Student: An exposed loop tryptophan stands out on this glutaredoxin domain-containing protein from Cafeteria roenbergensis. How should I read edits to an antibody Fv against it?

The target is: MPRLLTVSAASRAEDDSHDDFKPVSKVDTSNVSETISKIVTENPIVLFMKGTPQQPMCGFSNRVVMIMNMHGLPYHAVNVLADPAIREGIKAFSDWPTIPQLYVKGEFVGGCDIVSDMHEDGSLADTLKAAE

The starting design is: VH: QVQLQQSDAELVKPGASVKISCKASGYTFTEIVMHWVKQKPEQGLEWIGYIDPDEGDTKYNEKFKGKATLTADKSSSTAYMQLNSLTSEDSAVYFCKMIYRGYWGQGTTLTVSS VL: DIVMTQSQKFMSTSLGNRVSVTCKASQNVNKFLAWFQQKPGQSPKTLIYSATKRNSGVPDRFTGSGSGTDFTLTINNVQSEDLAEYFCQQYRRMRLTFGGGTKLEIK

Modelled complex:
């Protein structure tokens, strides 16, 4: 995944600004909410994050990925940097303003602060195990 | 060991500004949101706002917009709150805190005296 | 805003007794509720997080219960050092809100 971002930047050297100004990205917010609901309902464990588990793109996302690696359970990751509608929509969906956000069995578990807390007190393991 | 070490108490005159610091240690500063809270004996506890120390994004209680400005310095792992146009109503103890494990700074007492 | 209400401002008890401090949220905060203790002139000390989980170093005579909108901090076998004010705090939203506090006196 990391080489895609680098290649994408190089490939887009001449594609700077055209899509940035298109109003087409004004998508129906109910549509984004449905998309998010399907993702969290159809996958037992979902992490909305900046970047990917192989290349987290912010300190908050990096910390949660490291925690998830220690637990070793598979999860579905969504890179919100690749989809601005989801990035803004997930904040309204959970009423939580920061990324990352962890979901288990369709329920919002928390962002970086809460997930870190749960990891250290052992309750995260129980929460994740419930999704097996 | 996580520690939030705040700057010393301040005694200032009305109309002045102060900048309160909160130096974080024992964790990666850019991984946890920093909150600021005001405590007055008769008013209880009031949330002032937070800062994302990685991206610099802030959110304020409307009551404190224009009064408080939150910043963070990644290189020193220090969060700051500046309070402007001080009045006696700003005399309080101010805390930095985080949700993670419920850590609190030790508090900074601000006294605004004419 | 999510309003946190502690209906009793003062409580008085004797050593060894059991006391319960209550907190009500104006909206569902699920389990995202903390209790903290503050002694005069000191910084707050978080006792309970996630509604029921004791923070490290907190004696097991402190227990939290409840979820959603109704929460209780129970102090069993009250000790002299429990003379303090007790606050609830929601963190379901990052716009934190706090209860008004309950001052515990020890006879």
């Amino acid at each position: 995944m990391p080489r895609l971002l680098t290649v994408s930047a190089a490939s887009r050297a001449e594609d700077d600004s055209h899509d940035d100004f298109k109003p087409v990205s004004k998508v129906d917010t109910s549509n984004v909410s449905e998309t998010i609901s399907k993702i969290v309902t159809e996958n037992p464990i979902v992490l909305f994050m900046k970047g990917t588990p192989q290349q987290p793109m912010c300190g908050f996302s990096n910390r949660v990925v490291m925690i998830m690696n220690m637990h070793g359970l598979p999860y579905h990751a969504v890179n919100v940097l690749a989809d601005p509608a989801i990035r803004e929509g997930i904040k309204a969906f959970s009423d939580w303003p920061t990324i990352p956000q962890l979901y288990v069995k369709g329920e919002f578990v928390g962002g970086c602060d809460i997930v870190s807390d749960m990891h250290e007190d052992g309750s995260l393991a129980d929460t994740l195990k419930a999704a097996e | 060991q996580v520690q939030l070490q705040q700057s010393d108490a301040e005694l200032v005159k009305p109309g002045a500004s102060v900048k309160i610091s909160c130096k974080a240690s024992g964790y990666t500063f850019t991984e946890i949101v920093m909150h600021w809270v005001k405590q007055k004996p008769e008013q209880g506890l009031e949330w002032i706002g937070y800062i994302d120390p990685d991206e610099g994004d802030t959110k304020y209680n409307e009551k404190f917009k224009g009064k408080a400005t939150l910043t963070a310095d990644k290189s020193s792992s220090t969060a700051y709150m500046q309070l402007n146009s001080l009045t006696s109503e700003d005399s309080a103890v101010y805390f930095c805190k985080m949700i993670y494990r419920g850590y609190w700074g030790q508090g900074t007492t601000l006294t605004v005296s004419s | 805003d999510i309003v946190m209400t502690q209906s009793q401002k003062f409580m008085s008890t004797s050593l060894g007794n059991r006391v319960s401090v209550t907190c009500k949220a104006s909206q569902n905060v699920n389990k995202f509720l903390a209790w903290f203790q503050q002694k005069p002139g000191q910084s707050p000390k978080t006792l309970i997080y996630s509604a029921t989980k004791r923070n490290s170093g907190v004696p097991d005579r402190f227990t939290g219960s409840g979820s959603g909108t109704d929460f209780t901090l129970t102090i069993n076998n009250v000790q002299s050092e429990d003379l303090a004010e007790y606050f609830c705090q929601q963190y379901r939203r990052m716009r934190l809100t706090f209860g008004g506090g309950t001052k515990l006196e020890i006879k």

Tutor: Every structure and binding effect here is a computational prediction, with no experimental measurement behind it. H: and L: mark the antibody's heavy and light chains, each numbered sequentially, and target residues have no prefix. Each variant is built on and compared with the incumbent, the best design so far.

Student: Does H:T30V with H:P53I make the antibody bind better?

Tutor: Yes, predicted binding goes up, and this becomes the incumbent. Both old residues only graze F60. Now H:V30 in CDR-H1 rests against D113, while H:I53 in CDR-H2 has no steady contact. The pose shifts, bringing H:F29 onto R63, H:E31 onto T98 and H:D57 into a salt bridge with K91. Neither edit can take sole credit.

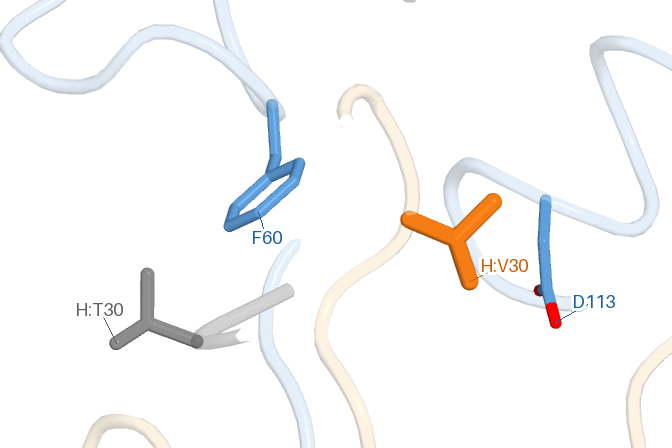
H:T30V near F60 and D113, with the old binder laid onto the new pose, the old side chain gray, the new orange and target residues blue. Dashes in these pictures mark polar contacts in a single prediction; the text counts only contacts that most of the models share.

Student: Does H:E31V retain, exceed or fall short of the incumbent's binding?

Tutor: It is predicted to fall short. Glutamate lies against F60 and T98, whereas valine meets F60 and C112 in a shifted pose. H:V33 leaves P97, L:F32 leaves F108, and H:K59 loses its salt bridge with D95. The longer, polar side chain may help set the docking position.

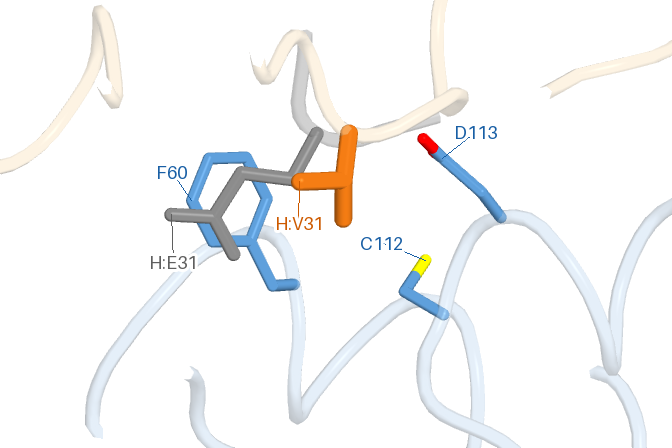
H:E31V near F60, C112 and D113, with the old binder superimposed.

Student: How do H:F29G and L:Y49L together affect affinity?

Tutor: Predicted affinity drops sharply. Glycine removes the ring resting on R63, and the framework leucine loses tyrosine's faint contact with D117. The missing H:F29 ring seems the likelier cause, but the edits are not separated.

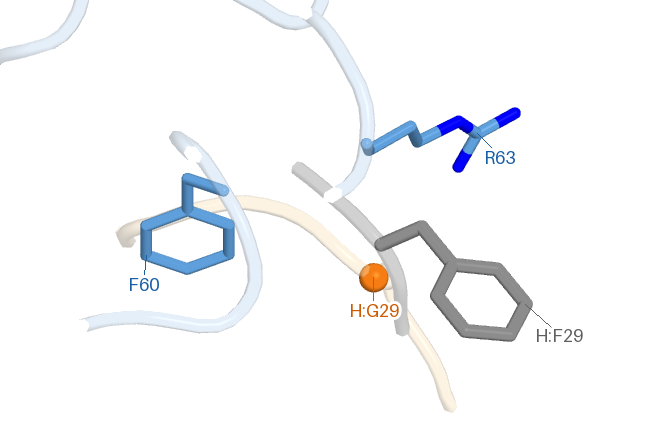
H:F29G near F60 and R63.

Student: Does H:D54V improve binding?

Tutor: No, it is predicted to bind worse. This CDR-H2 aspartate only brushes F60, and valine makes no lasting contact, so the contacts do not explain the loss.

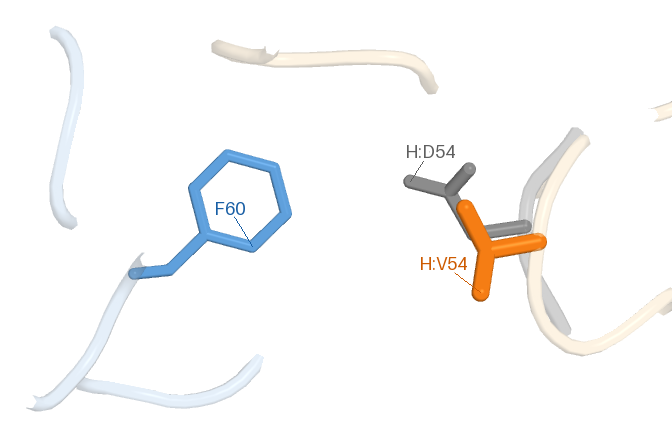
H:D54V near F60.

Student: How does L:Y91F compare with the incumbent?

Tutor: It exceeds it in predicted binding and is carried forward. The CDR-L3 tyrosine hardly reaches W96, but phenylalanine packs against it. Removing the hydroxyl probably lets the ring settle against the tryptophan's nonpolar surface.

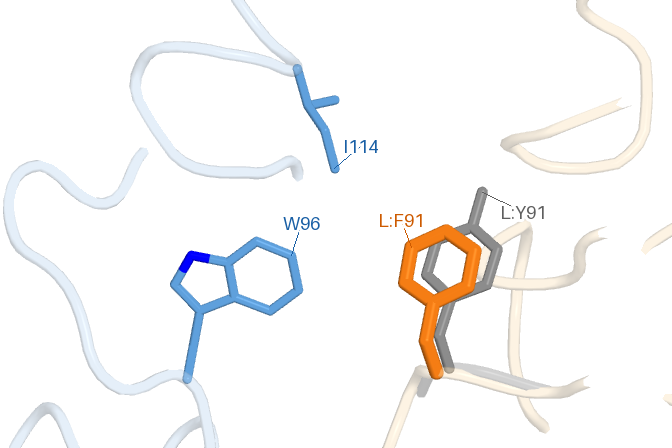
L:Y91F near W96 and I114.

Student: What does H:M34F do to affinity?

Tutor: Computed affinity increases, so the edit stays. Neither residue has a steady target contact. Nearby H:E31, however, gains hydrogen bonds to T98 and the C112 backbone, along with packing against C112. The ring may act indirectly by shaping CDR-H1.

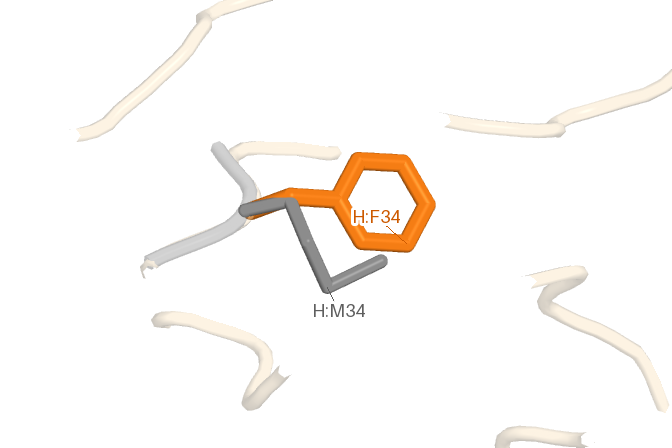
H:M34F, with no target residue close enough to draw.

Student: Does H:Y100R make it bind better?

Tutor: No, modelled binding is far worse. Tyrosine in CDR-H3 leans on D113. Arginine keeps that contact and adds salt bridges to D113 and D117, but H:I99 comes off W96 and P97, and L:K31 loses its hydrogen bond to the V109 backbone. The new charge pairs apparently cannot repay those losses.

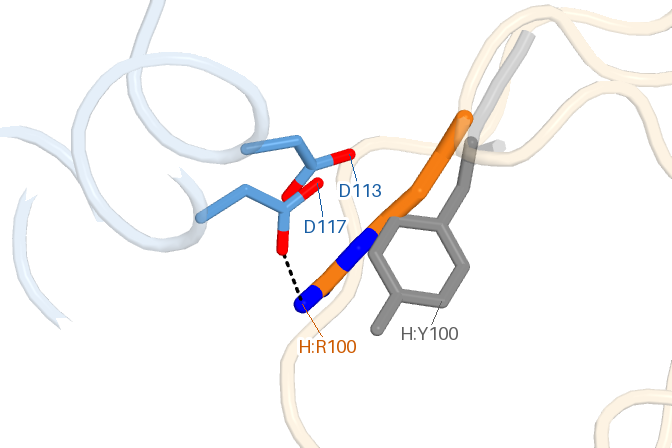
H:Y100R near D113 and D117.

Student: Where does H:R101W with L:M94E stand against the incumbent?

Tutor: Far short, in predicted binding. Tryptophan contacts D113 and D117 but gives up arginine's salt bridge to D117. In CDR-L3, glutamate loses methionine's packing with W96 and P97 and puts a negative charge beside the acidic D95. Either edit could be costly.

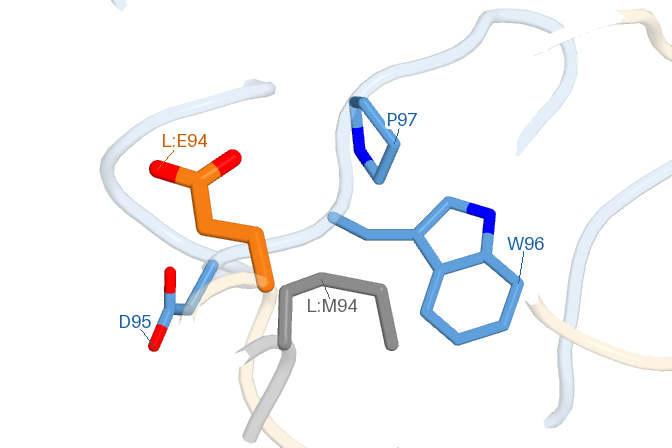
L:M94E near D95, W96 and P97.

Student: What is the effect of H:F29T with L:M94L?

Tutor: Expected affinity decreases greatly. H:F29 covers G59, F60 and R63, while threonine only skims that area. The pose shifts, and H:E31 loses its hold on C112. Leucine preserves methionine's contacts with D95, W96 and P97, which casts suspicion on the threonine without isolating it.

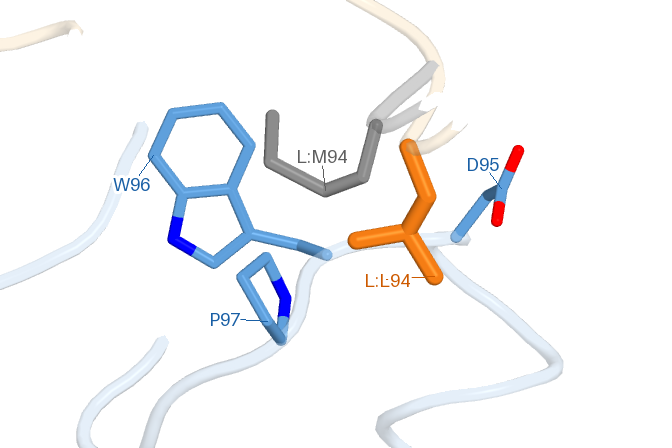
L:M94L near D95, W96 and P97, with the old binder superimposed.

Student: Do L:Y49Q and L:F91M improve binding?

Tutor: No, the pair is predicted to bind much worse. Glutamine loses a marginal contact with I114, and methionine scarcely meets W96, where phenylalanine sits snugly. The H:I99 contact with P97 and the L:K31 bond to V109 also go. A flexible chain may be a poor substitute for the ring, though both edits could contribute.

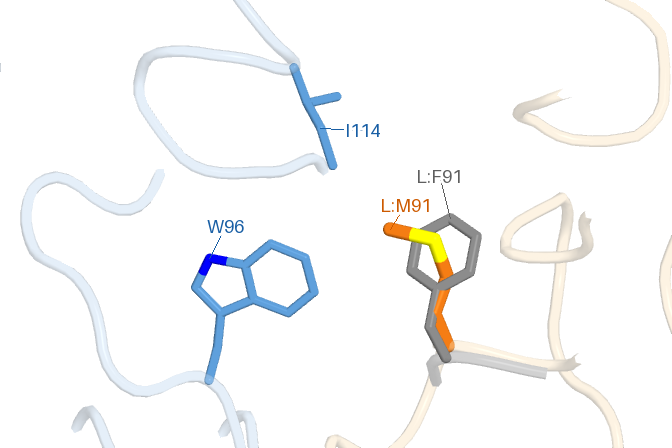
L:F91M near W96 and I114.

Student: Does H:E31Y match, beat or trail the incumbent?

Tutor: It trails far behind in predicted binding. Glutamate fits against F60, T98, C112 and D113, hydrogen bonding to T98 and the backbone of C112 and D113. Tyrosine merely grazes F60. A carboxylate suits such hydrogen bond donors, apparently even with D113's like charge nearby, and neither valine nor tyrosine replaces it.

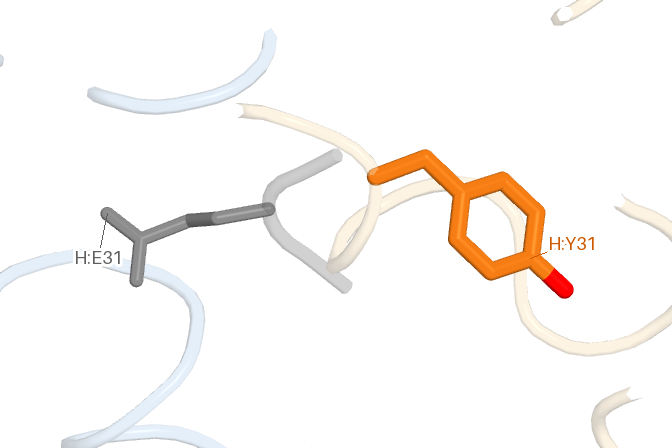
H:E31Y, with the old binder superimposed and no target residue close enough to draw.

Student: How does L:Y49F affect affinity?

Tutor: No discernible effect is predicted, so the incumbent stays. Tyrosine's faint contact with I114 disappears, as does H:I99's packing with P97. The hydroxyl seems to contribute little.

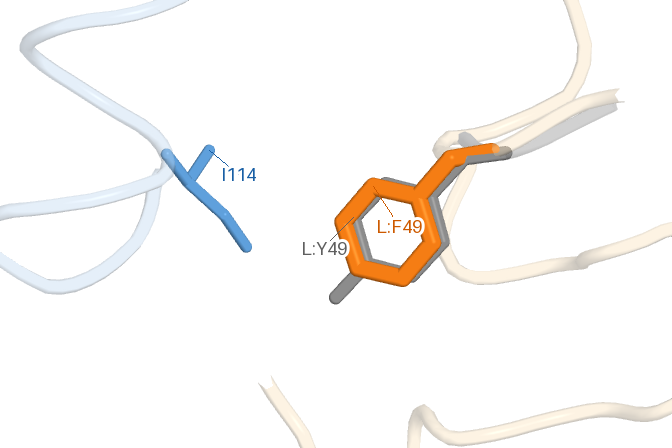
L:Y49F near I114.

Student: Does L:K53R with L:M94P bind better?

Tutor: No, computed binding is far worse. Arginine in CDR-L2 keeps lysine's salt bridge to D121 and hydrogen bond to S123. Proline, which has no backbone NH, loses methionine's backbone hydrogen bond to D95 and its packing with W96 and P97. H:I99 leaves those two residues as well, so uncovering them may explain the drop.

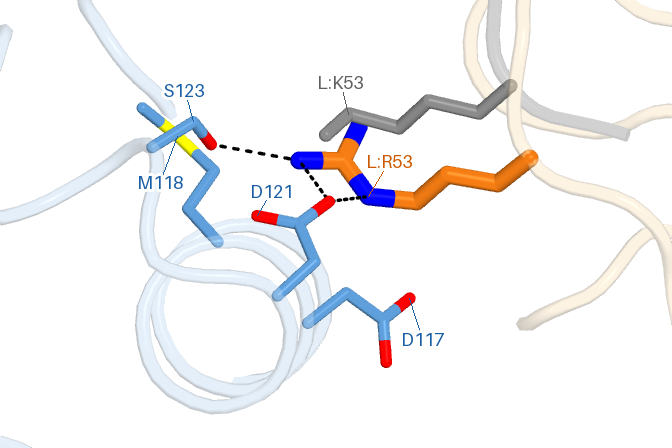
L:K53R near D117, M118, D121 and S123.

Student: How does H:F29I with L:F91M compare?

Tutor: It falls well short of the incumbent's predicted binding. Isoleucine keeps F60 and R63 but trades G59 for C112, and methionine again loosens the contact with W96. H:I99 also loses W96 and P97, and H:E31 its bond to the D113 backbone. Two rings go at once, so the blame cannot be divided.

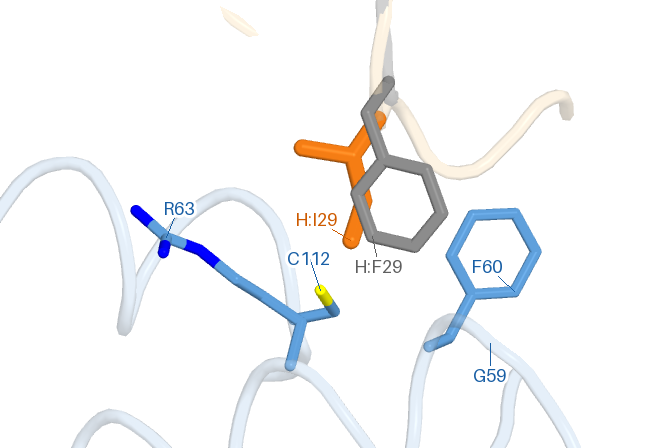
H:F29I near G59, F60, R63 and C112, with the old binder superimposed.

Student: What does L:K53R do alone?

Tutor: Predicted affinity stays about the same, and lysine is kept. Arginine holds the D121 salt bridge and adds one to D117, but loses the bond to S123. This points to proline as the main problem when the two edits are paired.

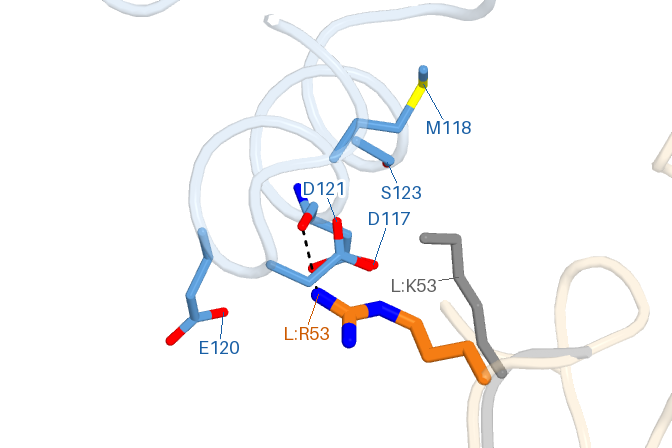
L:K53R near D117, M118, E120, D121 and S123.

Student: Does H:F29W improve binding?

Tutor: No, it is predicted to bind far worse. Of phenylalanine's contacts with G59, F60 and R63, tryptophan keeps only R63. H:E31 also loses its packing with D113 and its bond to that residue's backbone. Since every variant with a smaller residue here also suffers, albeit alongside other edits, the site seems to need a particular shape as well as an aromatic ring.

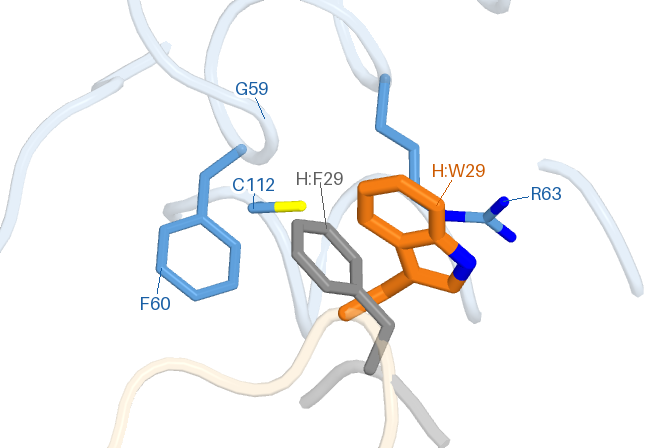
H:F29W near G59, F60, R63 and C112.

Student: Which design is best overall?

Tutor: The one carrying H:T30V, H:P53I, L:Y91F and H:M34F. Its predicted binding is far better than the starting design's, and its interface is modelled with confidence.

Its sequence is: VH: QVQLQQSDAELVKPGASVKISCKASGYTFVEIVFHWVKQKPEQGLEWIGYIDIDEGDTKYNEKFKGKATLTADKSSSTAYMQLNSLTSEDSAVYFCKMIYRGYWGQGTTLTVSS VL: DIVMTQSQKFMSTSLGNRVSVTCKASQNVNKFLAWFQQKPGQSPKTLIYSATKRNSGVPDRFTGSGSGTDFTLTINNVQSEDLAEYFCQQFRRMRLTFGGGTKLEIK

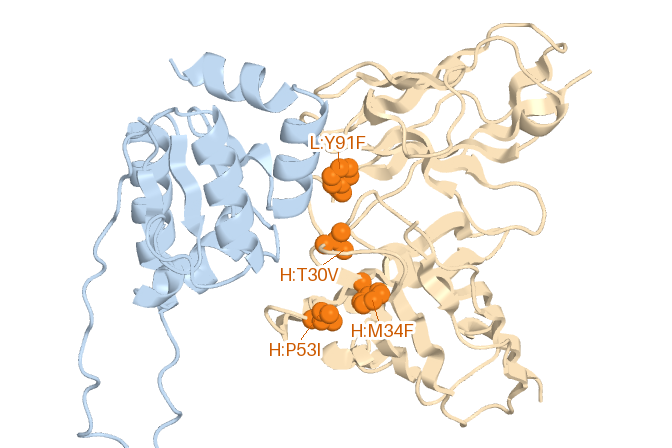
The whole final complex, with the target pale blue, the binder pale orange and side chains that differ from the start as orange spheres.

Student: So what does this target want from a binder?

Tutor: The predictions favor nonpolar cover for W96 and P97. That means rings at L:F91 and L:F32 against W96, H:V33 and H:Y50 against P97, and H:I99 and L:M94 across both, with the L:M94 backbone free to bond to D95. In CDR-H1 they favor phenylalanine at H:29 over G59, F60 and R63, and glutamate at H:31 for T98 and the C112 and D113 backbone, probably supported by H:F34.

Around that core, the favored design pairs H:E55 with K50, R87 and K91, H:D57 with K91, H:R101 with D117 and L:K53 with D121, while H:Y100 rests on D113. Arginine at L:53 and phenylalanine at L:49 are tolerated.

The predictions argue against resizing H:F29, replacing H:E31 or putting valine at H:54. Less directly, because these come in pairs of edits, they disfavor methionine at L:91 and proline or glutamate at L:94. They also discourage adding salt bridges at the expense of packing around W96 and P97.